Engineer: A tyrosine on a helix stands out at this site, with several binder side chains gathered around it. The target is a nucleotidyltransferase domain-containing protein from an Omnitrophica bacterium, possibly just one domain of it, and the binder is a nanobody.

Target sequence: MVGGIKGLKEAYLFGSYASNKMDSSSDIDLLAIGTHSVLELQRVIAKLQKDTGREFNVTNLSPKEFEAKKKDKGHFINSVFKTKIIRLV

Starting nanobody: DVQLVESGGGLVQAGGSLRVSCAASGRTSSILAMGWFRQAPGKEREFVAAILLSIGLPYYADSVKGRFTISRDSAKNTVYLQMNSLKPEDTAVYYCAAVDDSEVFTPGRAADYNYWGQGTQVTVSS

The two are predicted to dock like this:
């Protein structure tokens, strides 16, 4: 469960899954923000990939990186929050 | 649109187990997630568990983690809450909820759910 990872501050699903537009080949897009261990998150994601049969595309950002990228107009991070999202953490 | 019907509530002794179910009908193919909230007398409704239906990803409140399990059937029209190691503090009316569309959906936020059931009573005696 991603919500139990130490140092994970925010996590969102976005893209086609969050917009309820998935097909059988759609990947699941995940944005993870925090000071968490990327390796620990990868272990949780590997289990989810096995359980769901779908690939997860994970973007990891520190809180400092996230704030910096939010100020950069045109960065894909800003477009994520203009779409439907599911907040996990 | 979507109707939710809970079942399986009842009286159980502390330490025991109980399984409640929620069946969705109507336009069920558009449901993004289903979940459970509970309300004890004199308390606000609180989050218990939710599941993202298409991928089976569960979420739990800290108070039930490790004791309760949410699952869904293969048709993704029914969700179950298996409640183990029940405590008197788990006594409440358990409500099923569903969401079909939300700009931002947070599984633990009751305000983000569009549809609600009538509730089923769970009573845990000491």
């Amino acid at each position: 469960m991603v919500g139990g990872i130490k140092g994970l501050k925010e996590a969102y699903l976005f893209g086609s899954y969050a917009s309820n537009k998935m097909d059988s080949s759609s990947d699941i897009d995940l944005l993870a923000i925090g000071t968490h261990s990327v390796l620990e998150l990868q272990r949780v994601i590997a289990k989810l990939q096995k359980d769901t049969g779908r690939e997860f595309n994970v973007t990891n950002l520190s809180p400092k990186e996230f704030e910096a990228k939010k100020k950069d107009k045109g960065h894909f991070i800003n477009s994520v929050f203009k779409t439907k999202i599911i907040r996990l953490v | 649109d979507v109707q939710l019907v809970e079942s399986g509530g009842g009286l159980v002794q502390a330490g025991g187990s109980l399984r409640v179910s929620c069946a969705a009908s109507g336009r069920t193919s558009s449901i993004l997630a289903m979940g459970w909230f509970r309300q004890a007398p004199g308390k606000e409704r609180e989050f218990v568990a939710a599941i993202l239906l298409s991928i089976g990803l569960p979420y739990y409140a800290d108070s039930v983690k490790g004791r309760f399990t949410i699952s869904r059937d293969s048709a993704k029209n029914t969700v179950y809450l298996q409640m183990n190691s029940l405590k008197p503090e788990d006594t409440a009316v358990y409500y099923c909820a569903a969401v079909d569309d939300s700009e931002v959906f947070t599984p633990g936020r009751a305000a983000d759910y569009n549809y609600w059931g009538q509730g089923t009573q769970v009573t845990v005696s000491s």

Analyst: That is target Y17, numbering each chain sequentially rather than by an antibody scheme. Binder L32 in CDR1 and L52 and I55 in CDR2 lie against it, while CDR3 runs alongside target residues 84 to 87. Nothing here is measured: every structure and every effect on binding is a model's prediction.

Engineer: Is the F105->M mutant predicted to bind more strongly?

Analyst: No, it appears to bind far more weakly. Binder F105, in CDR3, pairs its backbone with target I85 and R87 and rests its ring on I86. With methionine, no reliable complex emerges. A flexible, unbranched side chain may anchor this stretch poorly.

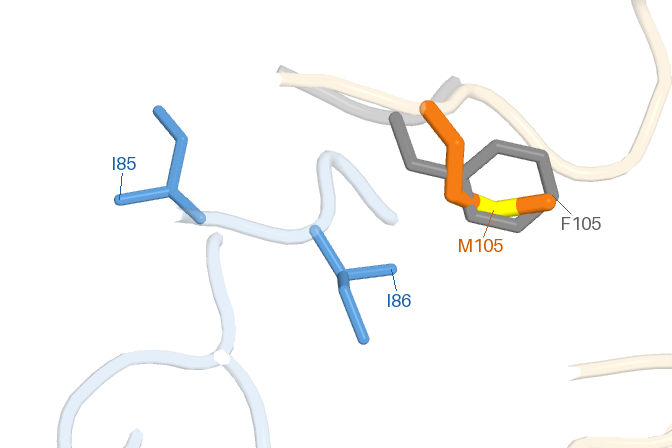
F105->M near target I85 and I86, with the old side chain gray, the new one orange and target residues blue. The close-ups each come from a single predicted structure, whose polar contacts are dashed; the text counts only contacts that most of the models share.

Engineer: What's the binding verdict on F105->G?

Analyst: Unfavorable: much weaker predicted binding, with no dependable placement on the target. Glycine leaves nothing to cover target I86 and probably loosens the backbone that has to pair.

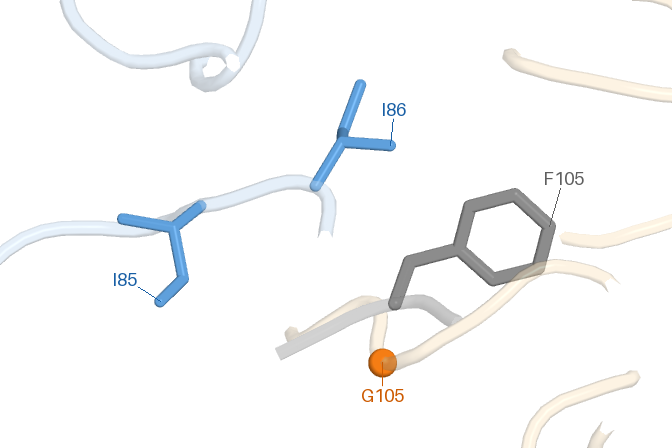
F105->G, laid onto the earlier design's pose, near target I85 and I86.

Engineer: Can you tell me whether S30->Q improves or worsens binding?

Analyst: Neither; it looks neutral in the prediction. This CDR1 residue keeps its backbone hydrogen bond to target N20, and glutamine adds a side-chain bond there. That may gain little over bonding to water. Serine stays.

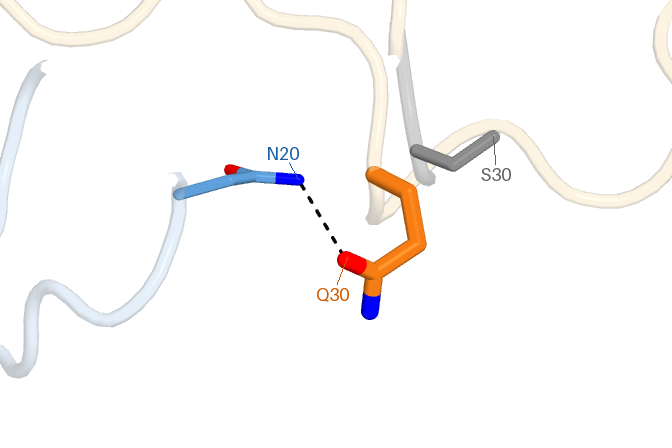
S30->Q beside target N20.

Engineer: How does S102->G alter the way the binder recognises the target?

Analyst: Predicted recognition worsens sharply, and the binder finds no settled position. S102 in CDR3 only grazes target K84, so lost contact hardly explains it. Glycine may make the loop too mobile.

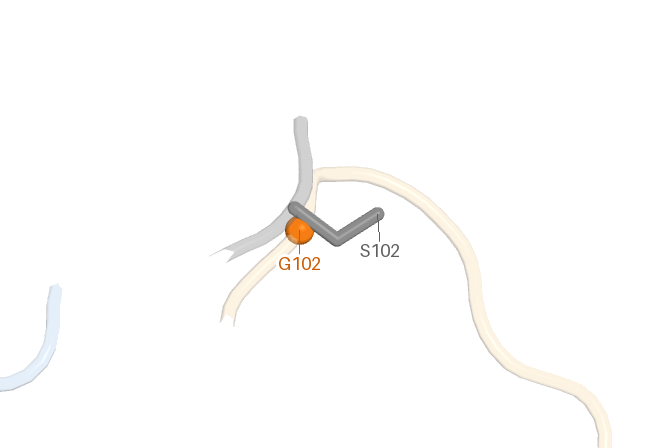
S102->G, with no target residue close enough to be drawn.

Engineer: Is D101->V expected to bind more strongly?

Analyst: No, far more weakly. Binder D101 in CDR3 forms a salt bridge with target K84. Valine cannot supply that charge and yields no trustworthy pose, which suggests the pairing helps position the loop.

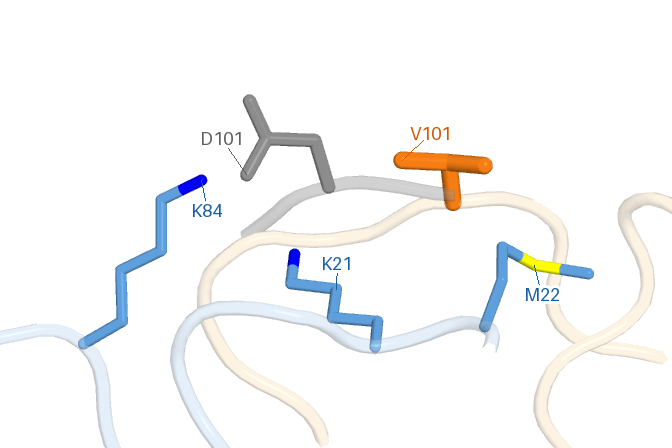
D101->V near target K21, M22 and K84.

Engineer: What's the verdict on S54->L/S102->A?

Analyst: Favorable: stronger predicted binding, making this mutant the running best. In CDR2, S54 only brushes target Y17, whereas leucine lies against Y17 and M22. Binder A102 stays at the fringe of target K84. Elsewhere, binder L32 trades target I86 for N20, binder L52 takes up I86, and binder D100 gains a backbone hydrogen bond to N20. Added hydrophobic contact is a plausible reason, but the changes arrive together, so neither gets sole credit.

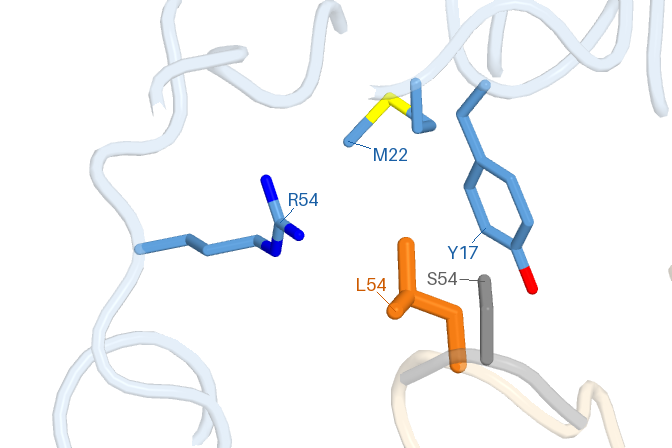
S54->L near target Y17, M22 and R54.

Engineer: Does E103->Y improve or worsen binding?

Analyst: It is predicted to worsen it. Both residues keep the CDR3 backbone paired with target I85. Glutamate lies along target K84, while tyrosine turns to K82 and T83, hydrogen bonding to the K82 backbone. Those contacts apparently don't make up for losing an acid beside the lysine.

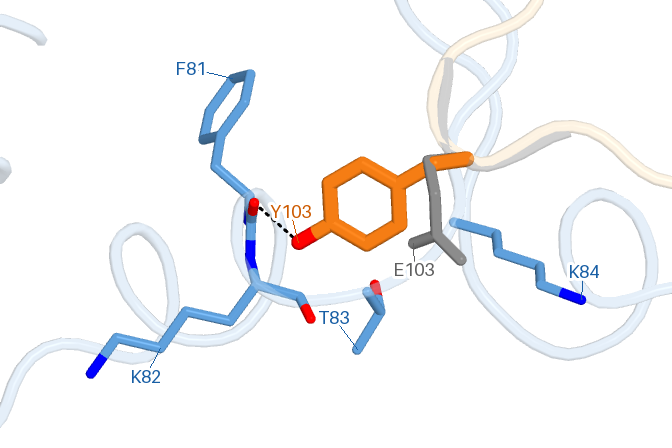
E103->Y near target F81, K82, T83 and K84.

Engineer: How does L54->V alter recognition?

Analyst: Predicted recognition is essentially unchanged. Valine still touches target Y17 but no longer reaches M22, while binder residues 54 and 32 gain backbone hydrogen bonds to Y17. The gains and losses may cancel. Leucine stays.

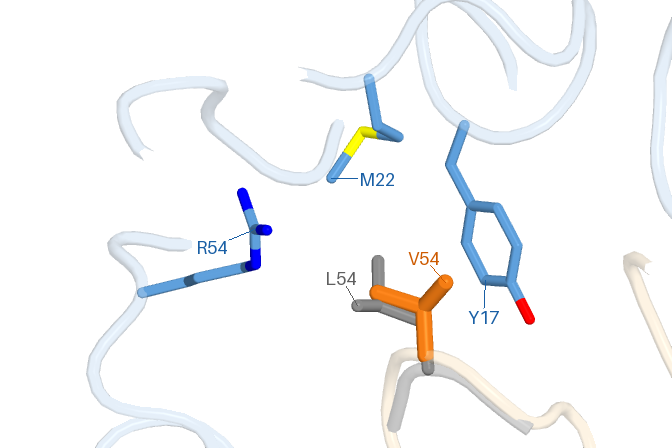
L54->V near target Y17, M22 and R54.

Engineer: Is L32->M predicted to bind more strongly?

Analyst: No, it appears weaker. Leucine in CDR1 sits against target Y17 and N20. Methionine makes a backbone hydrogen bond to Y17 and spreads over A18, N20 and I86, while binder L52 loses I86. The longer side chain may displace a useful neighbour.

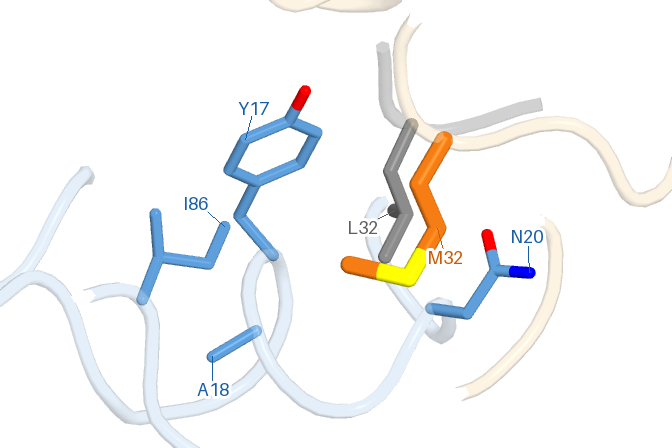
L32->M among target Y17, A18, N20 and I86.

Engineer: What's the binding verdict on L52->K?

Analyst: Unfavorable: far weaker in the prediction, with no convincing docked arrangement. Binder L52 in CDR2 contacts target I86 amid largely hydrophobic residues, where burying a charge is likely to be costly.

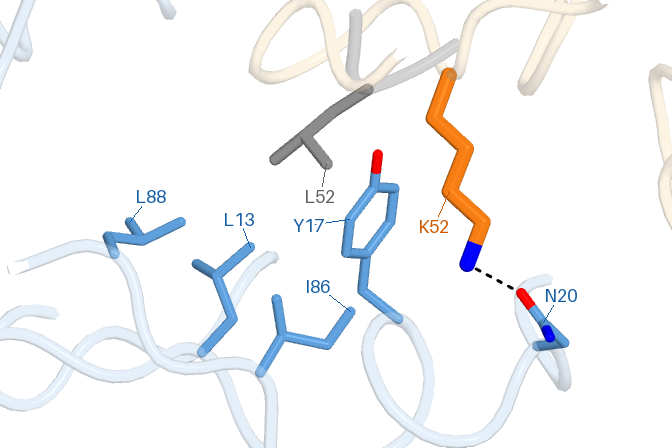
L52->K among target L13, Y17, N20, I86 and L88.

Engineer: And does L52->V improve or worsen binding?

Analyst: It greatly worsens predicted binding. Valine touches target Y17 instead of I86, and the interface shifts. Binder L32 and L54 gain backbone hydrogen bonds to Y17, and L54 reaches target I28, but binder I55 loses Y17 and binder E103 slips off target K84. Being hydrophobic seems insufficient here; leucine's reach and shape probably matter too.

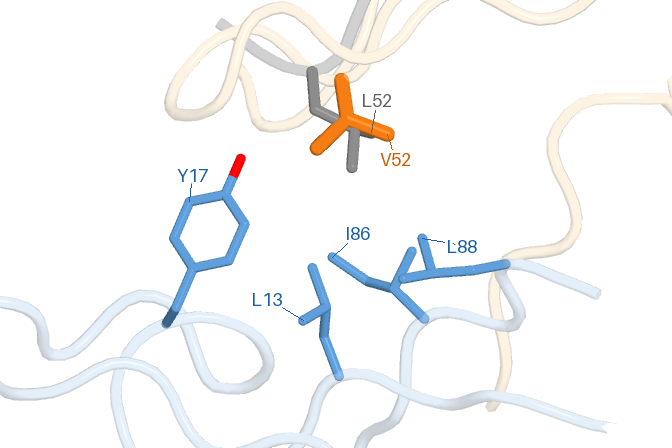
L52->V among target L13, Y17, I86 and L88.

Engineer: How does L53->N alter recognition?

Analyst: It worsens in the model. Either residue at this CDR2 position only skims target Y17, yet binder L32 moves from target N20 to I86, and binder L52 loses I86. The effect looks indirect, perhaps through the loop's shape.

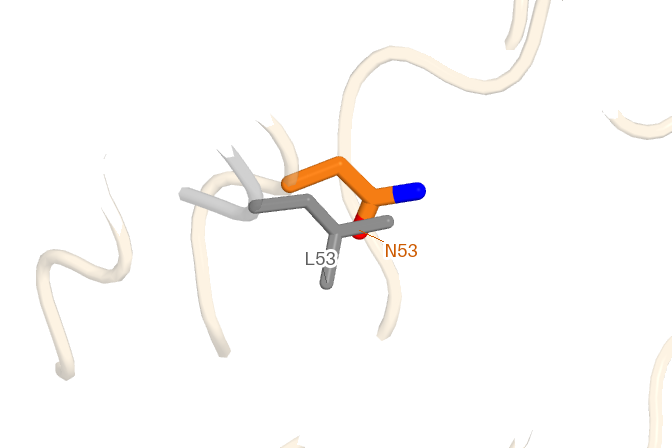
L53->N, with no target residue near enough to be drawn.

Engineer: Is F105->L predicted to bind more strongly?

Analyst: Yes, it appears stronger and becomes the running best. Leucine preserves the backbone pairing with target I85 and R87 and the contact with I86. Further off, binder L54 gains a backbone hydrogen bond to target Y17, binder L57 meets target V2, and binder Y59 bonds to the backbone of target L88. A compact, branched side chain may let CDR2 settle closer while still giving the support that methionine and glycine seem to lack.

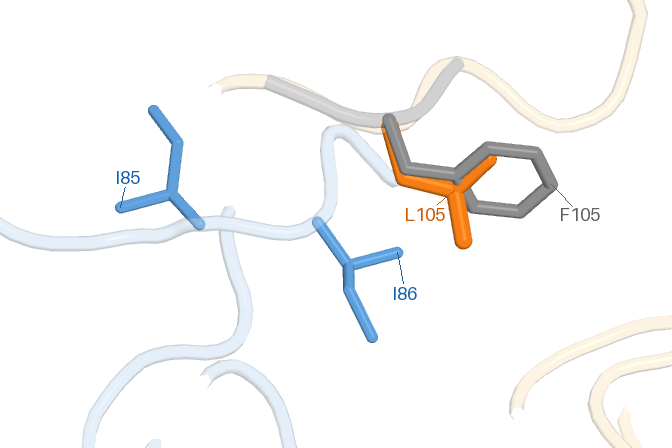
F105->L near target I85 and I86.

Engineer: What's the verdict on S30->E?

Analyst: Indifferent: no real change in predicted binding. The hydrogen bond to target N20 uses the binder's backbone and survives, as it does with glutamine. The side chain seems to matter little, and serine is kept.

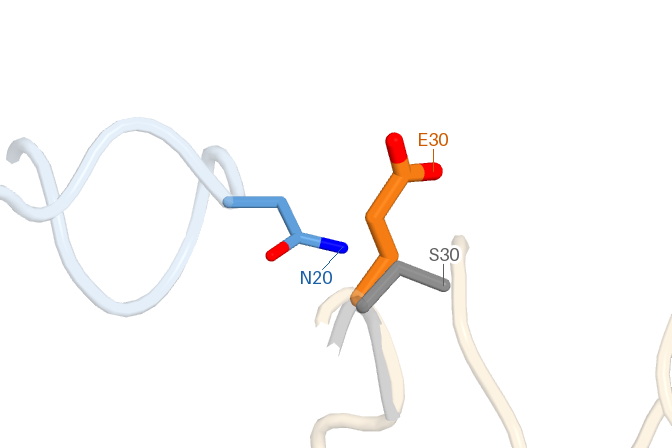
S30->E beside target N20.

Engineer: Can you tell me whether Y59->F improves or worsens binding?

Analyst: It improves predicted binding, giving a new running best. The CDR2 ring stays against target L88, although removing the hydroxyl ends its hydrogen bond to the L88 backbone. Binder L54 also loses its backbone bond to target Y17. The contacts alone don't explain the gain; a plain nonpolar ring may be easier to bury here.

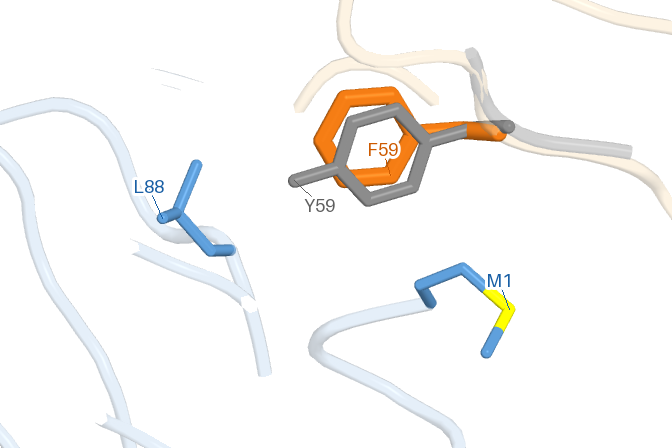
Y59->F near target M1 and L88.

Engineer: How does L52->W/L105->Y alter recognition?

Analyst: Predicted recognition becomes far worse, with no credible bound structure. Both binder leucines touch target I86, so larger rings could crowd that spot. The share due to each change is unknown.

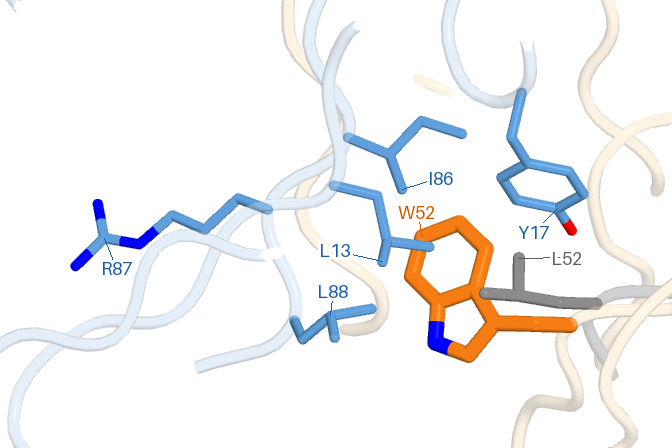
L52->W among target L13, Y17, I86, R87 and L88.

Engineer: Is D100->N/L105->W expected to bind more strongly?

Analyst: No, much more weakly, and the model cannot place it with confidence. Binder D100 in CDR3 makes a backbone hydrogen bond to target N20, which asparagine could in principle keep. Tryptophan may be too bulky beside target I86, but losing the charge could also matter.

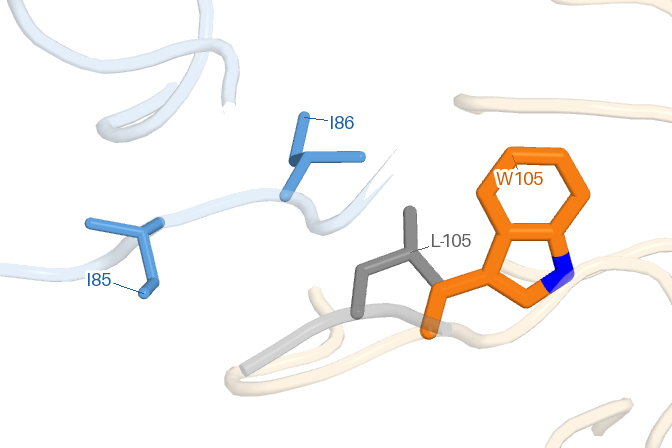
L105->W near target I85 and I86.

Engineer: What's the binding verdict on F59->A?

Analyst: Unfavorable: weaker predicted binding. Alanine falls short of target L88 and holds no lasting contact, and binder L57 loses target V2. Set beside the tyrosine comparison, this suggests that the ring is useful and the hydroxyl dispensable.

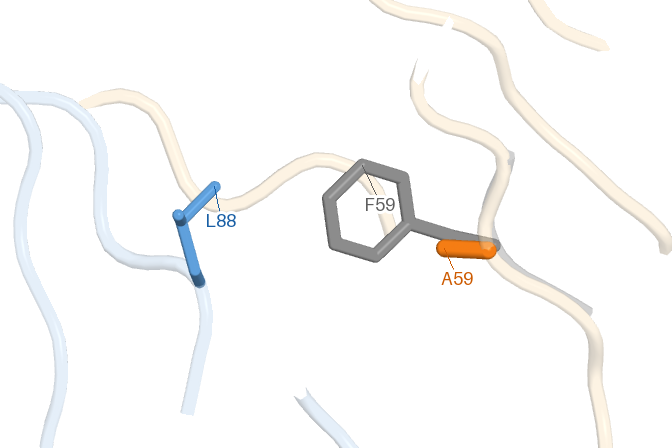
F59->A near target L88.

Engineer: Does I55->L/L105->P improve or worsen binding?

Analyst: It worsens it severely in the prediction, leaving the pose unresolved. Binder I55 lies against target Y17 and T52, and leucine would change that fit. Proline at 105 lacks the amide hydrogen used in backbone pairing along target I85 to R87. That makes it the likelier cause, though this mutant cannot separate the changes.

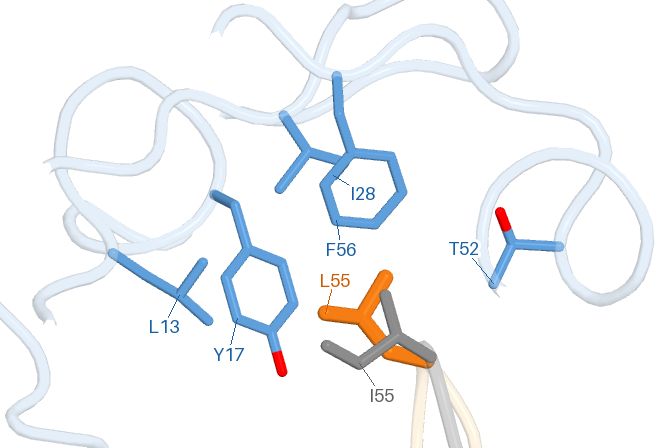
I55->L among target L13, Y17, I28, T52 and F56.

Engineer: Which design comes out best overall?

Analyst: The one carrying S54->L/Y59->F/S102->A/F105->L. Its predicted binding is far better than the starting nanobody's, and its interface is modelled with confidence.

Final nanobody: DVQLVESGGGLVQAGGSLRVSCAASGRTSSILAMGWFRQAPGKEREFVAAILLLIGLPFYADSVKGRFTISRDSAKNTVYLQMNSLKPEDTAVYYCAAVDDAEVLTPGRAADYNYWGQGTQVTVSS

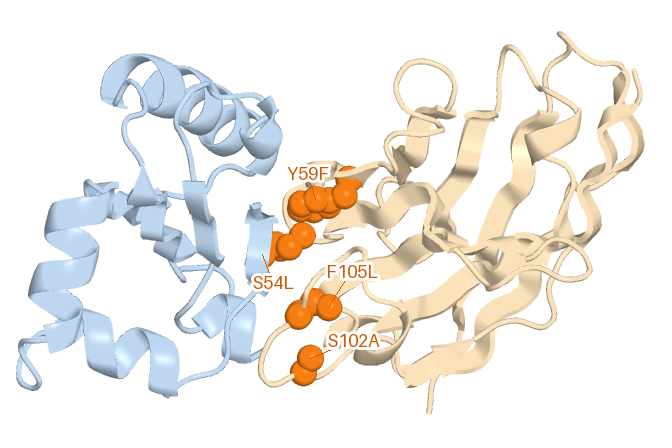
The final complex, with the target pale blue, the binder pale orange and side chains that differ from the start as orange spheres.

Engineer: So what does this target want from a binder?

Analyst: The predictions favor a CDR3 whose backbone, at binder positions 103 and 105, pairs with target I85 and R87, with binder V104 against I85. They prefer leucine at 105 over phenylalanine, the acids D101 and E103 beside target K84, and serine or alanine at 102.

Around that, they favor well-fitted hydrophobic side chains. Binder L52 meets target I86, while binder L32, I55 and leucine or valine at 54 surround target Y17. Binder L57 and F59 cover target L88, and L53 seems to help indirectly. Target N20 takes backbone hydrogen bonds from binder positions 30 and 100, and 30 tolerates the polar replacements tried.

They disfavor glycine at binder 102 or 105, methionine at 32 or 105, lysine or valine at 52, asparagine at 53, and giving up either acid beside target K84 or the ring at 59. Tryptophan at 52 and tyrosine, tryptophan or proline at 105 also look risky, though they appear only alongside other changes. Throughout, predicted binding seems to depend more on fit than on extra hydrogen bonds.